The target was SepF from Coprobacillaceae, a bacterial cell division protein.

Target sequence: MLENIKSWLFDESGEDNQQESHQIKNEVVRWNVNNIDQLDSIGDDFKNHKIIVCTFNDNVIKRALDFISGLCYVLQYQDIKINDDTYMFLPSYISYESKGQ

The binder was a helical miniprotein of 87 residues, starting from this sequence: DLTKENVKEKAKKLMENYGVENPEEQLDELEKELGDEAAIIVGLAVIIMVLEKIAQGRIEPRSFEEIYKSAVEDGRIFKRIIERFNQ

Computed backbone of the complex, before any changes:
Amino acid sequence: MLENIKSWLFDESGEDNQQESHQIKNEVVRWNVNNIDQLDSIGDDFKNHKIIVCTFNDNVIKRALDFISGLCYVLQYQDIKINDDTYMFLPSYISYESKGQ
Amino acid sequence: DLTKENVKEKAKKLMENYGVENPEEQLDELEKELGDEAAIIVGLAVIIMVLEKIAQGRIEPRSFEEIYKSAVEDGRIFKRIIERFNQ
Repeated sequence: MLENIKSWLFDESGEDNQQESHQIKNEVVRWNVNNIDQLDSIGDDFKNHKIIVCTFNDNVIKRALDFISGLCYVLQYQDIKINDDTYMFLPSYISYESKGQ
Repeated sequence: DLTKENVKEKAKKLMENYGVENPEEQLDELEKELGDEAAIIVGLAVIIMVLEKIAQGRIEPRSFEEIYKSAVEDGRIFKRIIERFNQ
């Protein structure tokens, strides 16, 4: 029972590649985050290893970023601040470089 | 490693550096409130990331009571996500 939850959180078995390529889809999702209720669906996108760009409303940004930061820690996502209200979250296998300023 | 024990130890150390009173006692309470091991790990991760960002000057300091509340609420959100995926 708890093993399924740990598998979701820590599933890196790697066995499945024999049957189907776990092709890295490089899907990009843009979220406009206005309500804490959206965190459930945003979490689904993190679980599916999507590239996620969030623009946060001021009323939710502190609470939303707390949750998302925890997820980034657990899922080894890169947490990249683009500007005051916009962040990009990248799976660990995607290289990121900031040039200019 | 991402085990409950390793994540808890890291959270405890950051709480001590932040000046949190009785960090073990507070983490034990968090575990009781969340119950589920995966939810506990997310709650601990929230504490770690918030405290690290404060130490780096990336966000403003907050009372630990506020950080703790966020950690518990976020662990509950994650529990809901996990339950949906297992259906």

The site on SepF was mostly helical. It combined a nonpolar surface, including Trp8, Phe67, Tyr73 and Val74, with charged residues such as Asp40, Arg63 and Asp66. The binder met it mainly with its third and fourth helices. All structures and binding outcomes described here were computed, not measured. Each design was made from the best one so far, called the parent sequence, and compared with it.

The first design carried N86K, and predicted binding was unchanged. Neither asparagine nor lysine made a lasting target contact from this end of helix 4. The binder's Ile81 and Phe85 lost their packing on the target's Trp8 at no apparent cost. The edit was not kept.

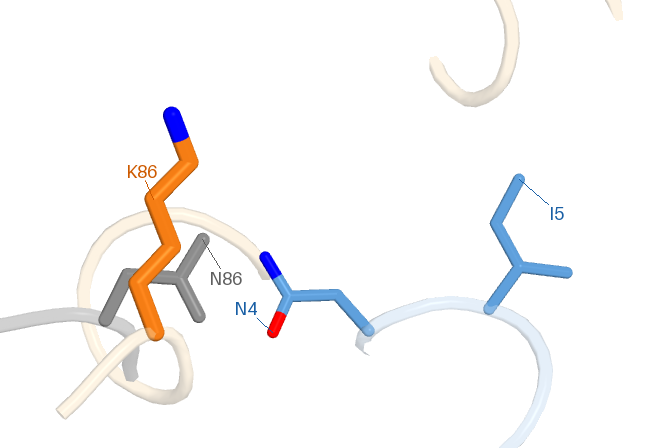
N86K is shown with the target's Asn4 and Ile5, with the old side chain in gray, the new one in orange and target residues in blue. These views use one predicted model apiece and draw its polar contacts as dashes; the text follows the consensus of the predictions, so the two can differ.

Together, K10E, V46I and E73M were predicted to be strongly deleterious. In the parent sequence, Lys10 grazed the target's Tyr73, Val46 rested against Asp66, and Glu73 formed a salt bridge with Arg63. The variant could not be placed reliably on SepF. Losing the charge pair or crowding helix 3 may have hurt, but the effects could not be separated.

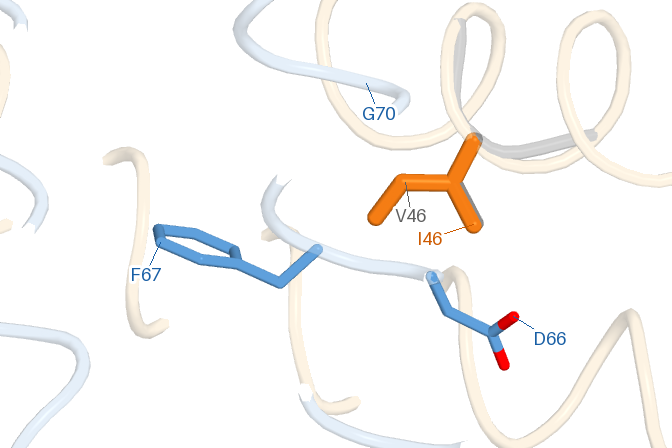
V46I is overlaid on the parent's pose beside the target's Asp66, Phe67 and Gly70.

With R80I in helix 4, the design ranked far worse. The binder's Arg80 had formed a salt bridge with the target's Asp40, whereas the shorter, uncharged isoleucine found no stable partner. New contacts elsewhere, including a bridge from the binder's Glu66 to the target's Lys62, apparently did not compensate.

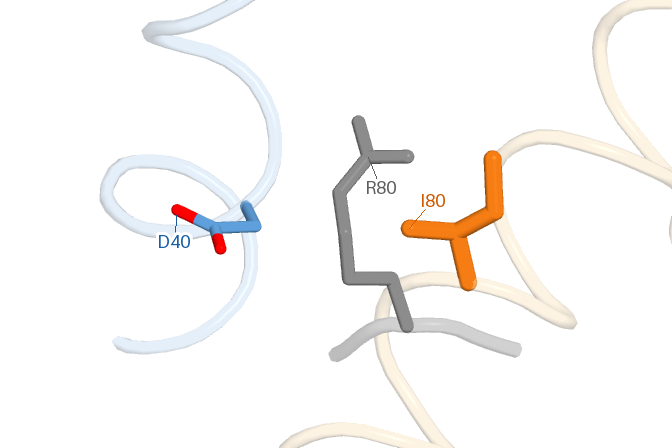
R80I is shown with the target's Asp40.

D74R, also in helix 4, was predicted to destabilize the complex severely. Asp74 had paired with the target's Arg63 and met Phe67 through packing and a backbone hydrogen bond. No dependable binding pose emerged with arginine, plausibly because a long, positive side chain would crowd this spot and repel Arg63.

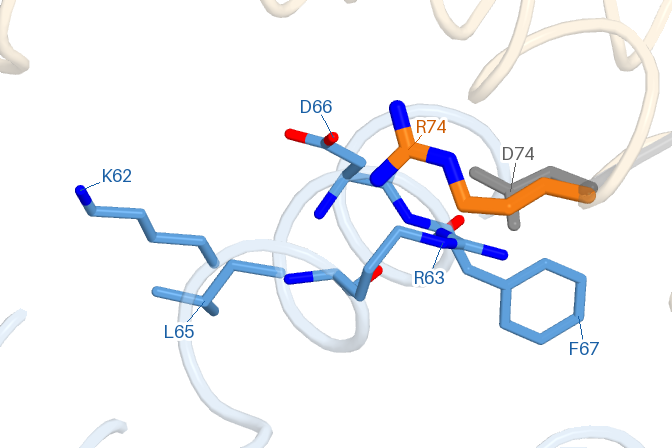
D74R is overlaid on the parent's pose near the target's Arg63, Asp66 and Phe67.

The edit M49L greatly reduced predicted binding. From helix 3, Met49 had lain against the target's Ser69 and Tyr73, while the variant's placement was uncertain. Leucine is similarly nonpolar, but it is branched and may fit this surface less easily than flexible methionine.

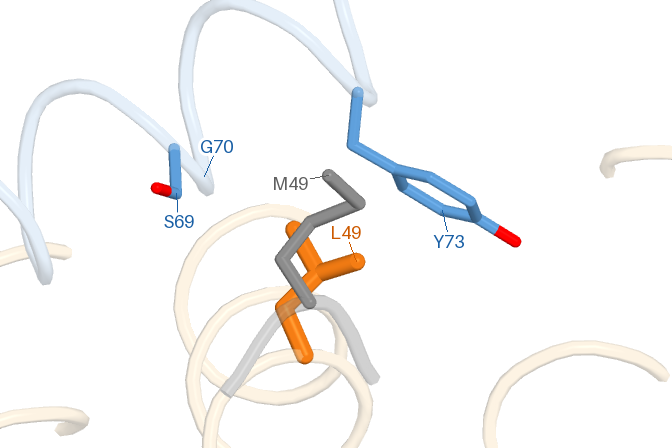
M49L appears with the target's Ser69, Gly70 and Tyr73.

The edit V42F improved predicted binding. Val42, in helix 3, had only brushed the target's Val74, but phenylalanine spread across Phe67, Gly70, Leu71 and Val74. Glycine leaves a hollow on a helix surface, and the ring probably filled this one, outweighing the packing lost at the binder's Ala45 and Ile77. This design became the parent sequence.

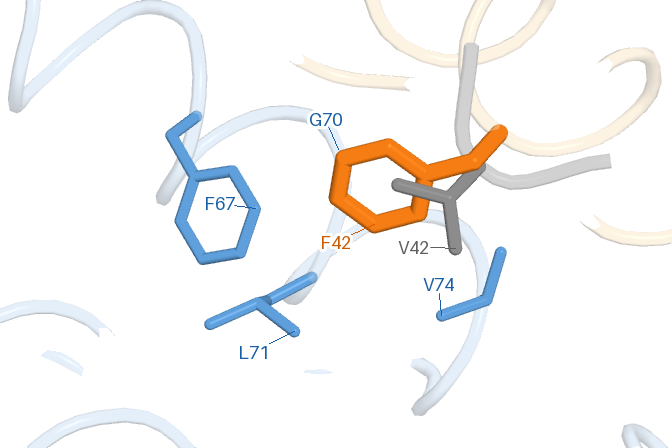
V42F is shown with the target's Phe67, Gly70, Leu71 and Val74.

A design combining L2M, F42P and M49L ranked far worse and had no reliable pose. It altered the binder's Leu2, which had rested on the target's Tyr73 and Val74, removed the new aromatic ring, and repeated an unfavorable edit. Proline also tends to disrupt helices, so several causes were plausible.

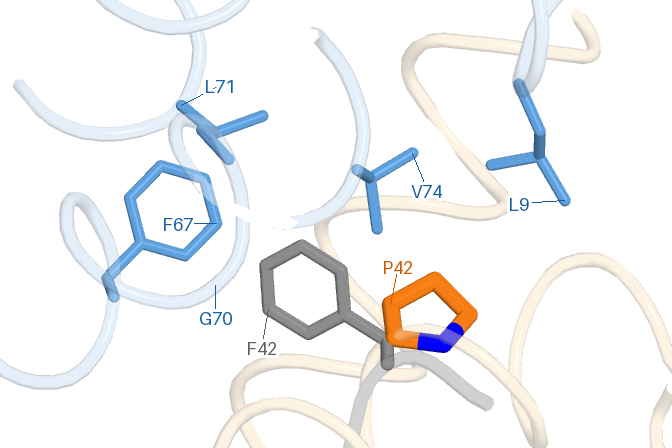
F42P appears with the target's Leu9, Phe67, Gly70, Leu71 and Val74.

E37S, V46L and R62E were jointly predicted to be very harmful. Glu37 had lightly touched the target's Met1 and Leu2, while Val46 and Arg62 met Asp66 through packing and a salt bridge, respectively. The variant's contacts could not be assigned with confidence. Reversing the charge at loop position 62 may have turned attraction into repulsion, although that edit was not tested alone.

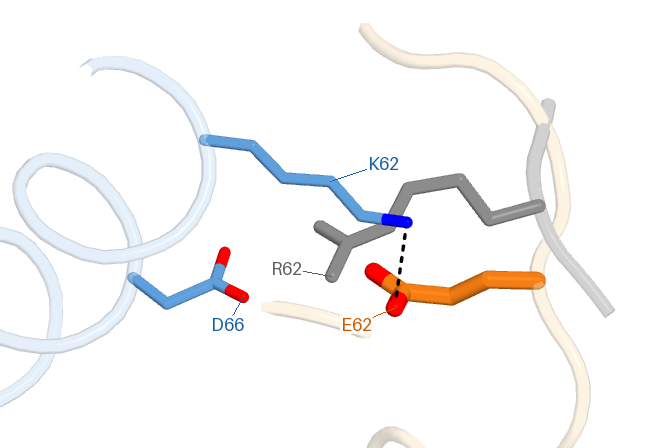
The binder's R62E is shown with the target's Lys62 and Asp66.

With A38L, E66L and I81V, predicted binding was sharply reduced. Leu38 kept alanine's contact with the target's Ile5 and added Met1, but Leu66 gave up the salt bridge to Lys62. Val81 retained the target's Asp40 and gained Gly43, yet no longer reached Trp8 or Phe67. The lost charge pair and aromatic contacts may both have mattered.

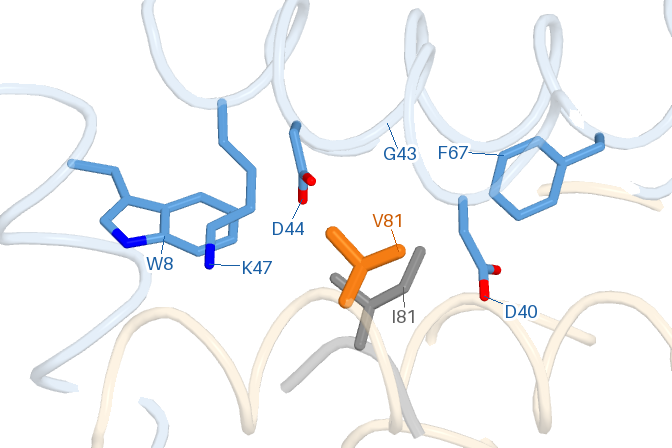
I81V appears with the target's Trp8, Asp40, Gly43 and Phe67.

R84K, late in helix 4, was predicted to be neutral. Lysine lost arginine's packing against the target's Asp40 but preserved the salt bridge, suggesting that either positive side chain could serve. The parent sequence kept Arg84.

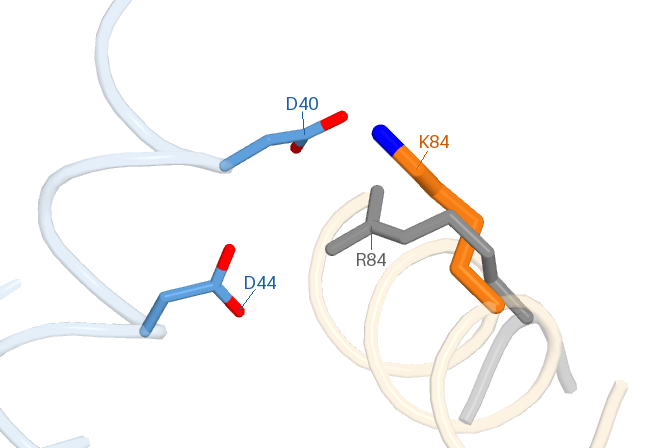
R84K is shown with the target's Asp40 and Asp44.

The combination of K8L, D74S and I81M was predicted to stabilize the complex. Binder position 8, in helix 1, had no consistent target contact before or after. Ser74 stayed against the target's Phe67 and, while losing the backbone hydrogen bond and the Arg63 bridge, removed a negative charge from beside Asp66. Met81 kept isoleucine's contacts with the target's Trp8, Asp40 and Phe67 and added Gly43.

Less repulsion or fuller packing could explain the gain, but no edit was isolated. Elsewhere, the binder's Val7 left the target's Tyr73, and Arg84 switched from Asp40 to Asp44. All three edits joined V42F in the parent sequence.

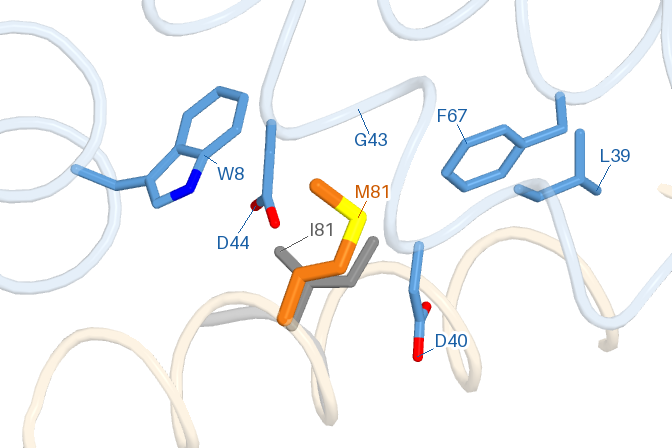
I81M appears with the target's Trp8, Asp40, Gly43 and Phe67.

The design with L2V, V50F and M81Y ranked worse. Val2 scarcely reached the target's Val74, where leucine had packed, while Phe50 made fuller contact with Asp66. Tyr81 gained hydrogen bonds to the target's Gly43 and Asp44 but lost Phe67. The binder's Val46 and Phe85 also lost some packing, though Ser74 and Arg84 gained polar contacts. The added bonds may not have repaid the lost packing.

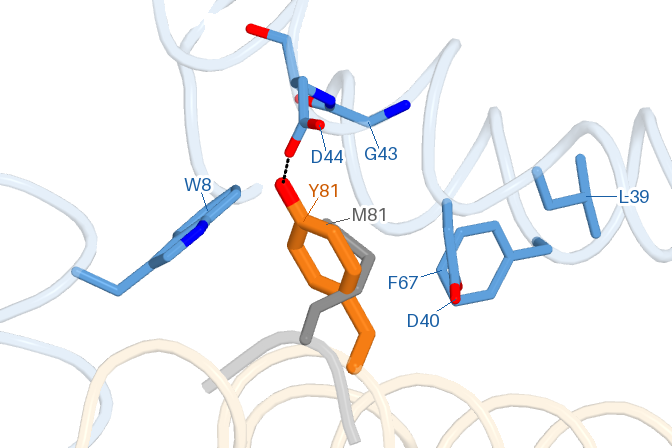
M81Y is shown with the target's Trp8, Gly43, Asp44 and Phe67.

D36N, R84K and F85Y left predicted binding unchanged. Loop residue 36 lost a faint contact with the target's Met1, and Lys84 paired with Asp40 instead of Asp44. Tyr85 preserved phenylalanine's packing and added hydrogen bonds to the target's Asp11 and the Ser7 backbone. Such bonds may gain little when they replace bonds to water. None of these edits was kept.

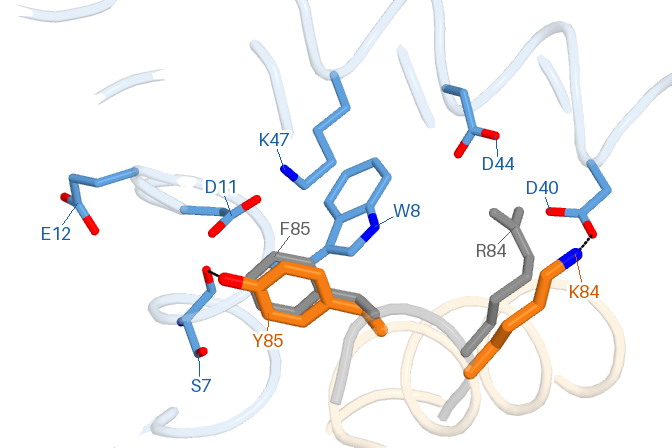
F85Y and R84K appear with the target's Ser7, Trp8, Asp11, Asp40 and Asp44.

As a set, S74T, M81Q and N86M were predicted to be highly deleterious. Thr74 still touched the target's Phe67, and residue 86 remained peripheral. Gln81 kept the target's Trp8 and hydrogen-bonded to Asp40, but lost Gly43 and Phe67. Among other shifts, the binder's Phe42 left Phe67 and Gly70 and picked up Ile5. Poorer coverage of the nonpolar surface was a plausible cause.

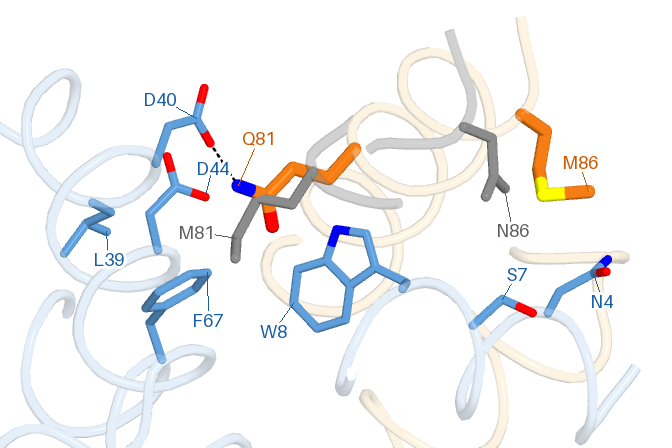
M81Q and N86M are shown with the target's Asn4, Trp8, Asp40 and Phe67.

M49L, now made on the updated parent sequence, was predicted to be harmful, though less so than before. Leucine lay against the target's Ser69 and Tyr73 just as methionine had, so the contacts did not explain the loss.

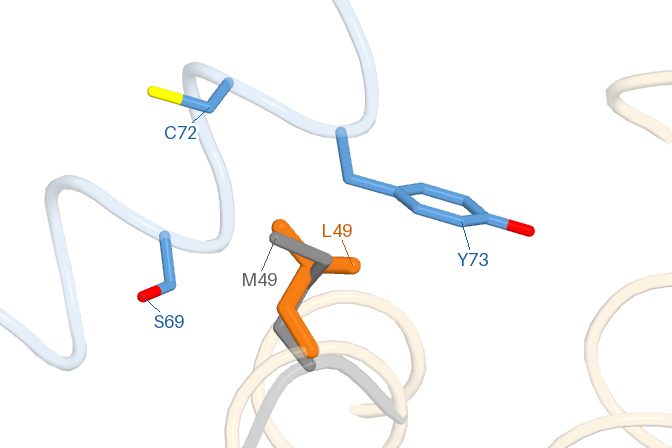
M49L appears with the target's Ser69, Cys72 and Tyr73.

On its own, F85Y was predicted to be harmless, with no gain. Tyrosine stayed against the target's Trp8 and Lys47, exchanging packing on Ser7 and Asp11 for a hydrogen bond to Asp11. The trade appeared even, and Phe85 was retained.

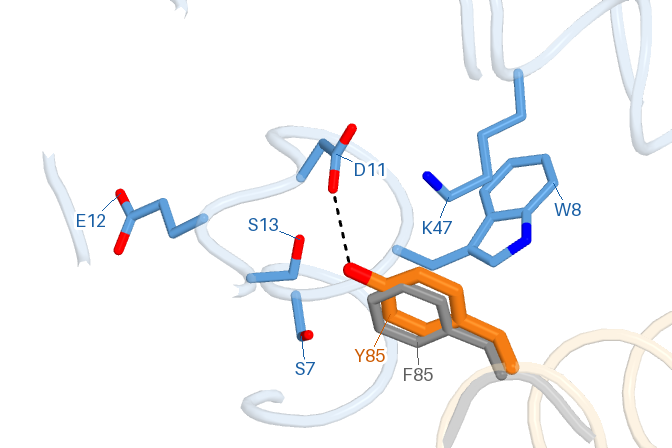
F85Y is shown with the target's Ser7, Trp8, Asp11 and Lys47.

The best design overall carried K8L, V42F, D74S and I81M. It ranked far better than the start, and its interface was predicted with confidence.

Final sequence: DLTKENVLEKAKKLMENYGVENPEEQLDELEKELGDEAAIIFGLAVIIMVLEKIAQGRIEPRSFEEIYKSAVESGRIFKRMIERFNQ

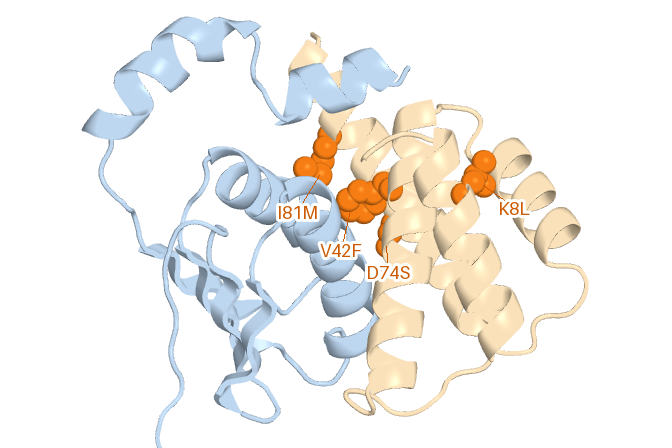
The final complex is shown with the target in pale blue, the binder in pale orange and the side chains that differ from the start as orange spheres.

The predictions favored a binder that covered SepF's nonpolar surface with well-fitted side chains. On helix 3, that meant an aromatic ring at position 42 over the target's Phe67, Gly70, Leu71 and Val74, and methionine at 49 against Ser69 and Tyr73. Single edits supported both choices. On helix 4, the best design had a small, neutral serine at 74 and a flexible, nonpolar methionine at 81, although these were favored only as part of a group. Position 85 accepted either phenylalanine or tyrosine against the target's Trp8.

Around this core, the favored design matched charges. The binder's Lys53, Arg62 and Arg84 faced the target's Asp79, Asp66 and Asp44, with lysine also tolerated at 84, and the binder's Glu66 and Glu73 faced Lys62 and Arg63. Arginine at binder position 80 was strongly preferred to isoleucine in the starting design, though its salt bridge was absent from the final model.

The predictions also argued against leucine at 49 and arginine at 74. With less certainty, because the edits came in groups, they disfavored proline at 42, larger side chains at 46, valine, tyrosine or glutamine at 81, and removing or reversing the binder's charges at 62, 66 and 73.